User: How can a binder cover an exposed hydrophobic patch while also satisfying the charged and polar groups around it? The target is large ribosomal subunit protein bL21 from Rickettsia felis.

Target: MFAVIKAGGKQYKVDRNSIIKVEKIDGELGSKIQFDQILMIGEYSKPSFIGTPIVKGAVVTAEITNQLKDNKIIVFKKKRRKNYRRKAGHRQELTELKILDITKQ

Starting minibinder: GEHMSPKAFGATALELMRLFLEQPIRPGDDVVLDWMYERYRRMLEEEGDDSPASRRALEEMRRLVERMRRLR

Predicted complex (target, then binder):
């Protein structure tokens, strides 16, 4: 079973045990969260449900596995500048999730 | 109670197919895209929709299914 969820303005294709990184969601590691913004849900060998725009009765449960900051470094060549750390890219706060369950009533 | 017009379904399906192609590909993804294509084709037949726009959308979906199959 798979789903397409909407989280933080982005869409993610997930199945059970998928690991995804989304825009920060407050919570302690091990906390469980539910997504109810499900755009699509299905099984690979069966007809799917596509939302209009949301699939009713669909819920995805995930666990917070990490809270992290992602650095995007714009580096041309590292050998050009020894201490060019202050021009590293902006930090993006992310939450790592493990998908525990995908259900539709 | 919700239903989706062929035009709305077609636009949604195309967005989803493109998302599938942009994300890590998994076994069976081609079957999912093919199902969306076939469903749209059947919706157009049931509505009697033979407009150029609908035919172009259907052909684009066919190309996306073929691309998915090649990437597997």
């Amino acid at each position: 079973m798979f789903a397409v969820i909407k989280a933080g303005g982005k869409q993610y294709k997930v199945d059970r045990n998928s690991i995804i990184k989304v825009e920060k969601i407050d919570g302690e590691l091990g906390s469980k969260i539910q997504f109810d913004q499900i755009l699509m849900i299905g099984e690979y060998s069966k007809p799917s449900f596509i939302g209009t725009p949301i699939v009713k009765g669909a819920v995805v449960t995930a666990e917070i596995t990490n809270q992290l900051k992602d650095n995007k470094i714009i580096v041309f060549k590292k050998k050009r500048r020894k201490n060019y750390r202050r021009k590293a890219g902006h930090r993006q706060e992310l939450t790592e999730l493990k998908i525990l369950d995908i259900t539709k009533q | 109670g919700e239903h989706m017009s062929p035009k709305a379904f077609g636009a949604t399906a195309l967005e989803l197919m493109r998302l599938f192609l942009e994300q890590p590909i998994r076994p069976g993804d081609d079957v999912v895209l093919d199902w969306m294509y076939e469903r749209y084709r059947r919706m157009l037949e049931e509505e009697g929709d033979d407009s150029p726009a609908s035919r172009r959308a259907l052909e684009e979906m066919r190309r996306l299914v073929e691309r998915m199959r090649r990437l597997r």

Reply: Two binder helices cover target Phe2, Val4, Met40 and Ile50, and the loop between them passes target Lys13 and Asp15. All structures and outcomes here are computed predictions, not measurements. Each candidate is compared with the parent sequence, the best design up to that point.

User: What happens with proline in place of Ile25 and histidine in place of Trp35?

Reply: The modelled interface is essentially unchanged, so the parent sequence stays. Loop position 25 contributes little contact either way. On the second helix, histidine keeps target Pro47 but trades Ser48 and Ile50 for Lys46, suggesting that a smaller ring is tolerated.

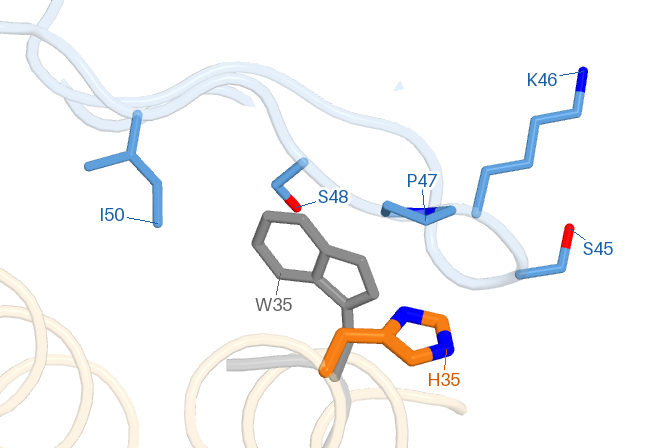
Histidine (new, orange) in place of Trp35 (old, gray), with target Lys46, Pro47, Ser48 and Ile50 in blue. Here and below, any dashes link polar atoms that lie close in one sampled model; the text counts only contacts that most of the models share.

User: And asparagine in place of Leu16, with lysine in place of Pro27?

Reply: The modelled interface deteriorates sharply, with no reliable placement of the binder. Leu16, on the first helix, lies against target Val4, Met40 and Ile50, where burying a polar amide is probably costly. The loop substitution could also contribute.

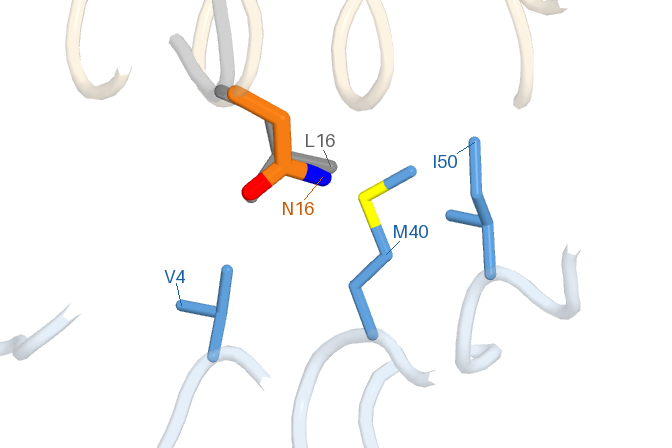
Asparagine in place of Leu16, with target Val4, Met40 and Ile50.

User: What about tryptophan in place of both Leu16 and Gln23?

Reply: This brings a severe deterioration, and the predicted pose is uncertain. Bulky rings may fit poorly on the hydrophobic patch or where the loop's Gln23 meets target Lys13; the two effects cannot be separated.

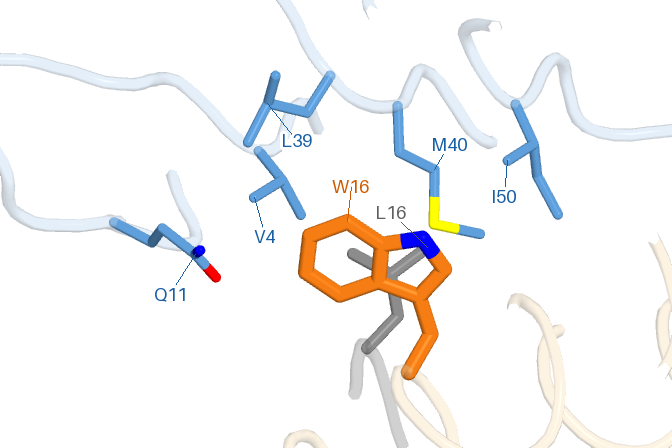
Tryptophan in place of Leu16, with target Val4, Gln11, Met40 and Ile50.

User: Tryptophan in place of Pro27, alone?

Reply: The modelled interface deteriorates greatly, leaving no dependable pose. Pro27 only grazes target Tyr44, so its contacts do not explain this. Its rigid ring may help shape the binder's loop.

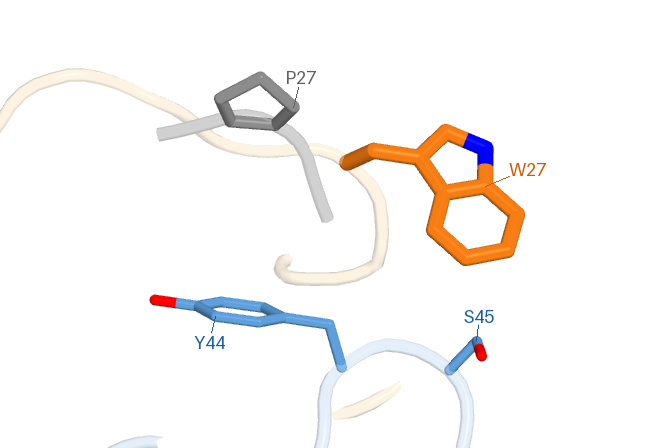
Tryptophan in place of Pro27, with target Tyr44 and Ser45.

User: How does leucine in place of Thr12 fare with tryptophan in place of Leu16?

Reply: The modelled interface deteriorates steeply. Leu12, like threonine, only brushes target Ile50. Trp16 reaches target Leu39 and hydrogen-bonds to Gln11 but leaves Val4, while binder Met4, Phe9 and Leu19 each lose contacts. The large ring plausibly displaces the first helix.

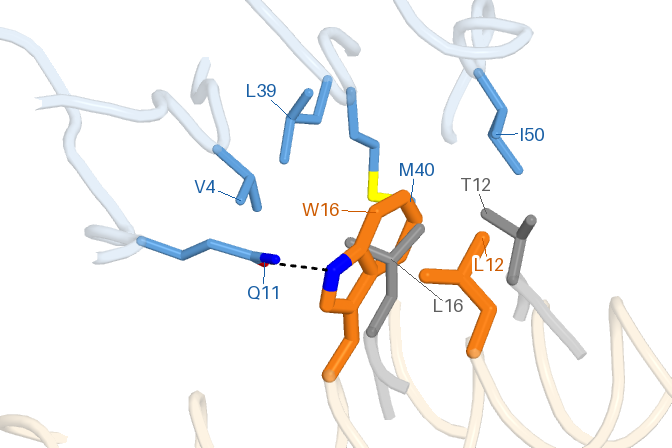
Leucine in place of Thr12 and tryptophan in place of Leu16, with target Val4, Gln11, Leu39 and Ile50.

User: What does glutamate in place of Arg26 do?

Reply: It causes a large deterioration, and the binder has no convincing predicted position. The loop's Arg26 forms a salt bridge with target Asp15, so reversing its charge probably turns attraction into repulsion.

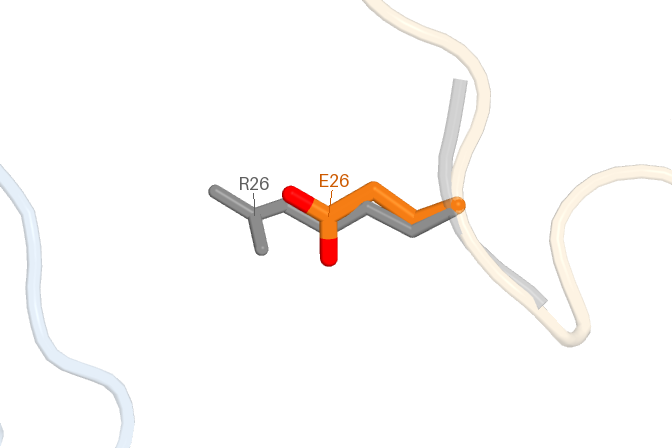
Glutamate in place of Arg26, with the old binder laid onto the new pose and no target residue near enough to draw.

User: And valine in place of Leu19, with methionine in place of Gln23?

Reply: The modelled interface improves, and both substitutions enter the parent sequence. On the first helix, Val19 keeps target Gln11 and exchanges Val4 for Tyr12. Met23 also reaches target Tyr12 while retaining Lys13. The pair may fit this strand better, though neither earns separate credit.

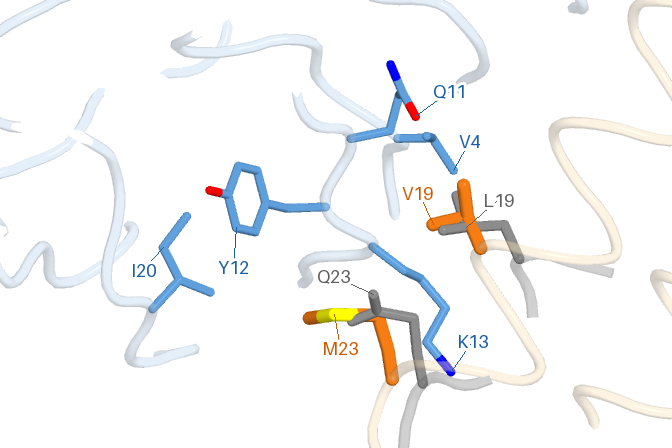
Valine in place of Leu19 and methionine in place of Gln23, with target Val4, Gln11, Tyr12 and Lys13.

User: What about serine in place of that Met23?

Reply: This candidate improves the modelled interface, so serine is carried forward. It touches target Lys13 but not Tyr12, and binder Pro24 loses its backbone hydrogen bond to that lysine. These losses do not explain the gain; a small polar residue may simply suit the loop.

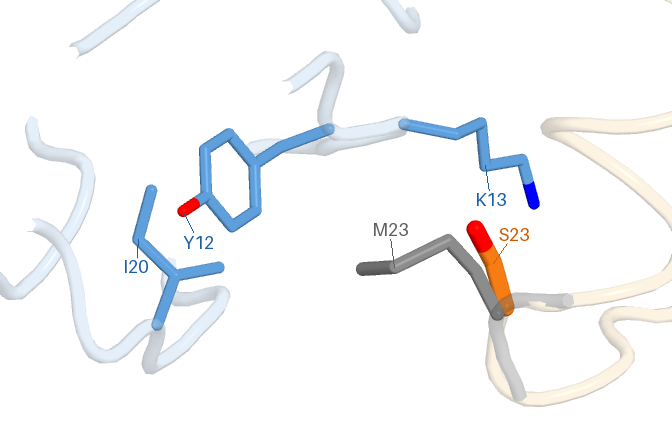
Serine in place of Met23, with target Tyr12 and Lys13.

User: Tryptophan in place of Gly28?

Reply: The modelled interface deteriorates. The ring settles against target Tyr44, which glycine hardly reaches, but binder Val19 loses target Tyr12. Glycine's backbone freedom may matter more to this loop than added packing.

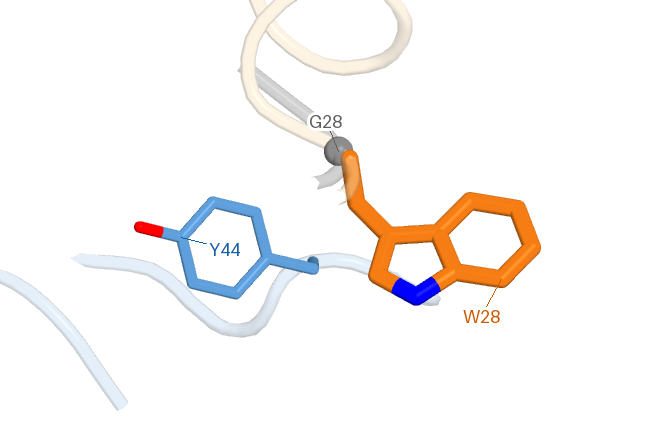
Tryptophan in place of Gly28, with target Tyr44.

User: What follows from leucine in place of Val19 and arginine in place of Val31?

Reply: The modelled interface holds level, and neither is kept. Leu19 contacts target Val4, Gln11 and Lys13, while position 31, on the second helix, still only skims target Tyr44. Either aliphatic residue seems acceptable at binder position 19.

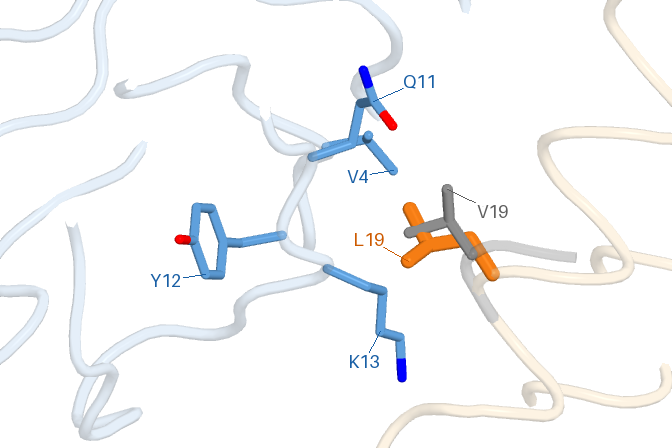
Leucine in place of Val19, with target Val4, Gln11, Tyr12 and Lys13.

User: How about arginine in place of Thr12, with glutamate in place of Arg26?

Reply: With this pair, the modelled interface deteriorates. Arg12 rests on target Ile50 and hydrogen-bonds to the backbone of Gly51 and Pro53. Glu26, however, gives up the salt bridge and puts negative charge beside target Asp15, which probably outweighs those gains.

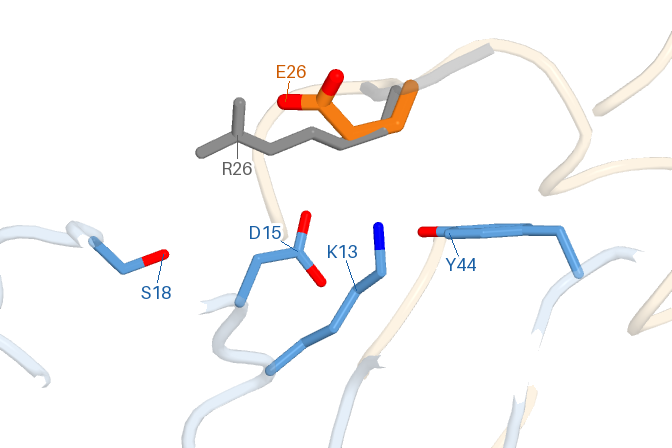
Glutamate in place of Arg26, with target Lys13, Asp15 and Tyr44.

User: And arginine in place of Thr12, with glutamine in place of Arg72?

Reply: The modelled interface improves, making this candidate the parent sequence. Arg12 reaches from the first helix to target Pro53, lying against it and hydrogen-bonding to its backbone. Binder Glu15 also gains a hydrogen bond to target Gln11. Position 72 makes no lasting contact either way, so Arg12 is the likelier contributor, although it is not tested alone.

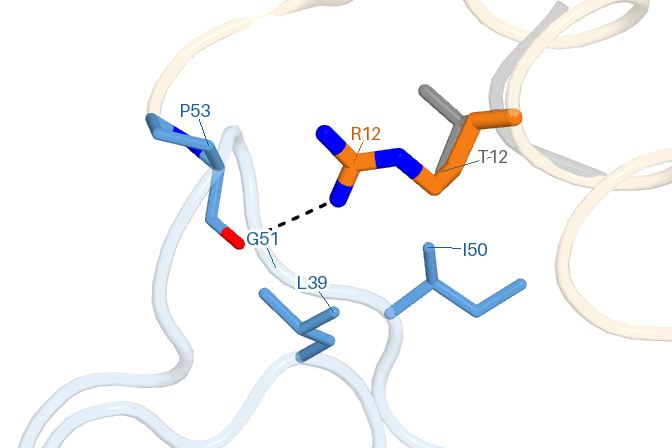
Arginine in place of Thr12, with target Ile50, Gly51 and Pro53.

User: What about leucine in place of Phe9 and asparagine in place of Arg26?

Reply: The modelled interface fares about the same, so the parent sequence stands. On the first helix, Leu9 largely loses phenylalanine's contact with target Ile50, which binder Arg12 now touches. Asn26 replaces the salt bridge with hydrogen bonds to target Asp15 and Tyr44, suggesting that a neutral donor can serve here.

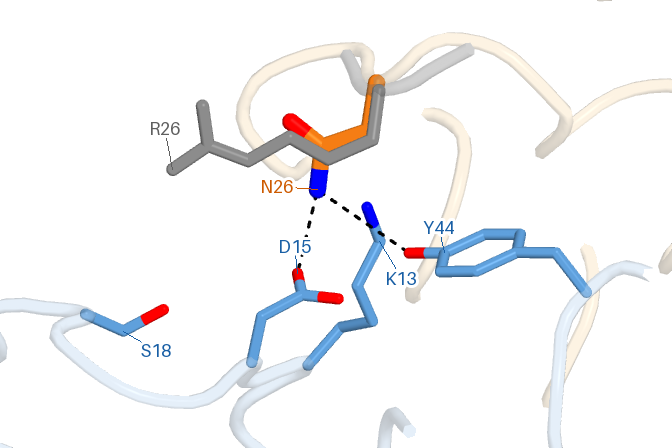
Asparagine in place of Arg26, with target Lys13, Asp15 and Tyr44.

User: Tyrosine in place of Met4, and phenylalanine in place of Arg12?

Reply: The predicted outcome is a draw, and neither is adopted. Tyr4, in the binder's opening loop, keeps the contact with target Thr52. Phe12 loses the backbone hydrogen bond but covers target Leu39, Ile50 and Pro53, while binder Glu15 leaves target Gln11. Hydrophobic packing may offset the lost polar contacts.

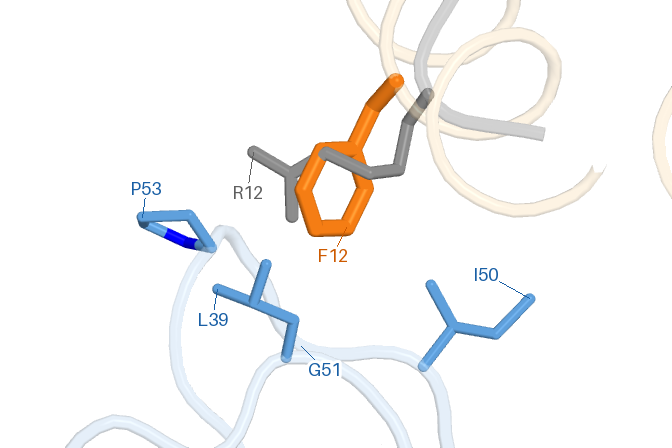
Phenylalanine in place of Arg12, with target Leu39, Ile50 and Pro53.

User: What happens with valine in place of Asp29 and leucine in place of Trp35?

Reply: The modelled interface deteriorates drastically. On the second helix, Val29 touches target Tyr44 but cannot reproduce aspartate's hydrogen bond to it or the salt bridge with target Lys13. Leu35 trades target Ser48 and Ile50 for Lys46. Histidine makes that same trade without evident harm in an earlier parent sequence, which points tentatively to the loss of Asp29.

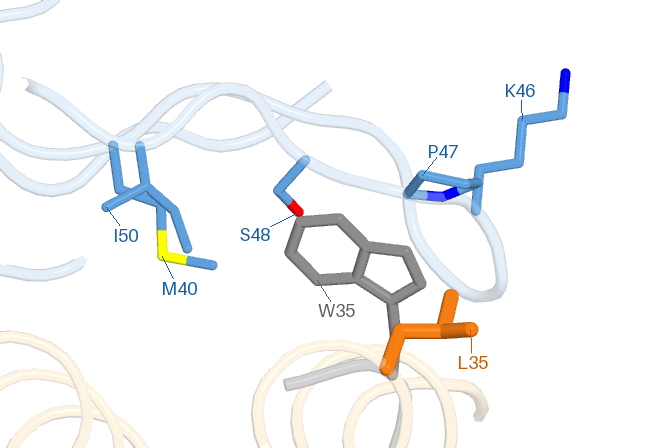
Leucine in place of Trp35, with target Lys46, Pro47, Ser48 and Ile50.

User: Which design ranks highest overall?

Reply: The one with arginine in place of Thr12, valine in place of Leu19, serine in place of Gln23 and glutamine in place of Arg72. Its interface is confidently predicted and greatly improved over the start.

Its sequence: GEHMSPKAFGARALELMRVFLESPIRPGDDVVLDWMYERYRRMLEEEGDDSPASRRALEEMRRLVERMRRLQ

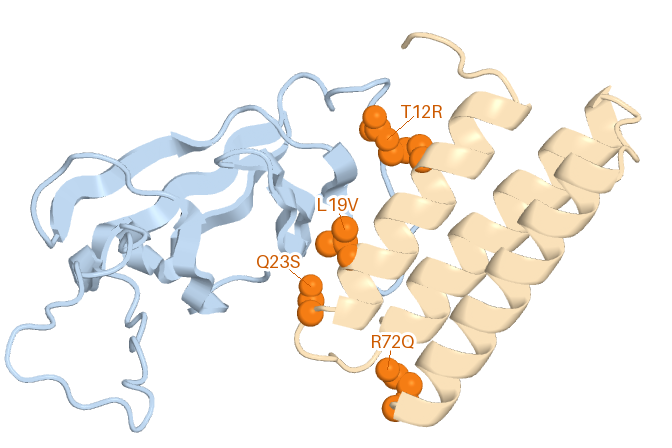
The whole complex, with the target pale blue, the binder pale orange and side chains that differ from the start as orange spheres.

User: So what does this target want from a binder?

Reply: The predictions favor a hydrophobic core of binder Leu16, Phe20, Val32 and Met36 over target Phe2, Val4, Met40 and Ile50, flanked by binder Phe9 and Trp35. Of the core residues, only Leu16 is varied, and always alongside another substitution.

Around that core, they favor complementary polar groups: a positive or neutral hydrogen-bond donor at binder position 26 for target Asp15, and aspartate at 29 for target Lys13 and Tyr44. Binder position 12 suits arginine or phenylalanine, both long enough to reach target Pro53. Position 19 accepts valine or leucine, and 23 prefers serine to methionine.

They disfavor negative charge at binder position 26 and tryptophan at loop positions 27 and 28. Less certainly, they also argue against a polar or oversized residue at 16 and removal of the carboxylate at 29.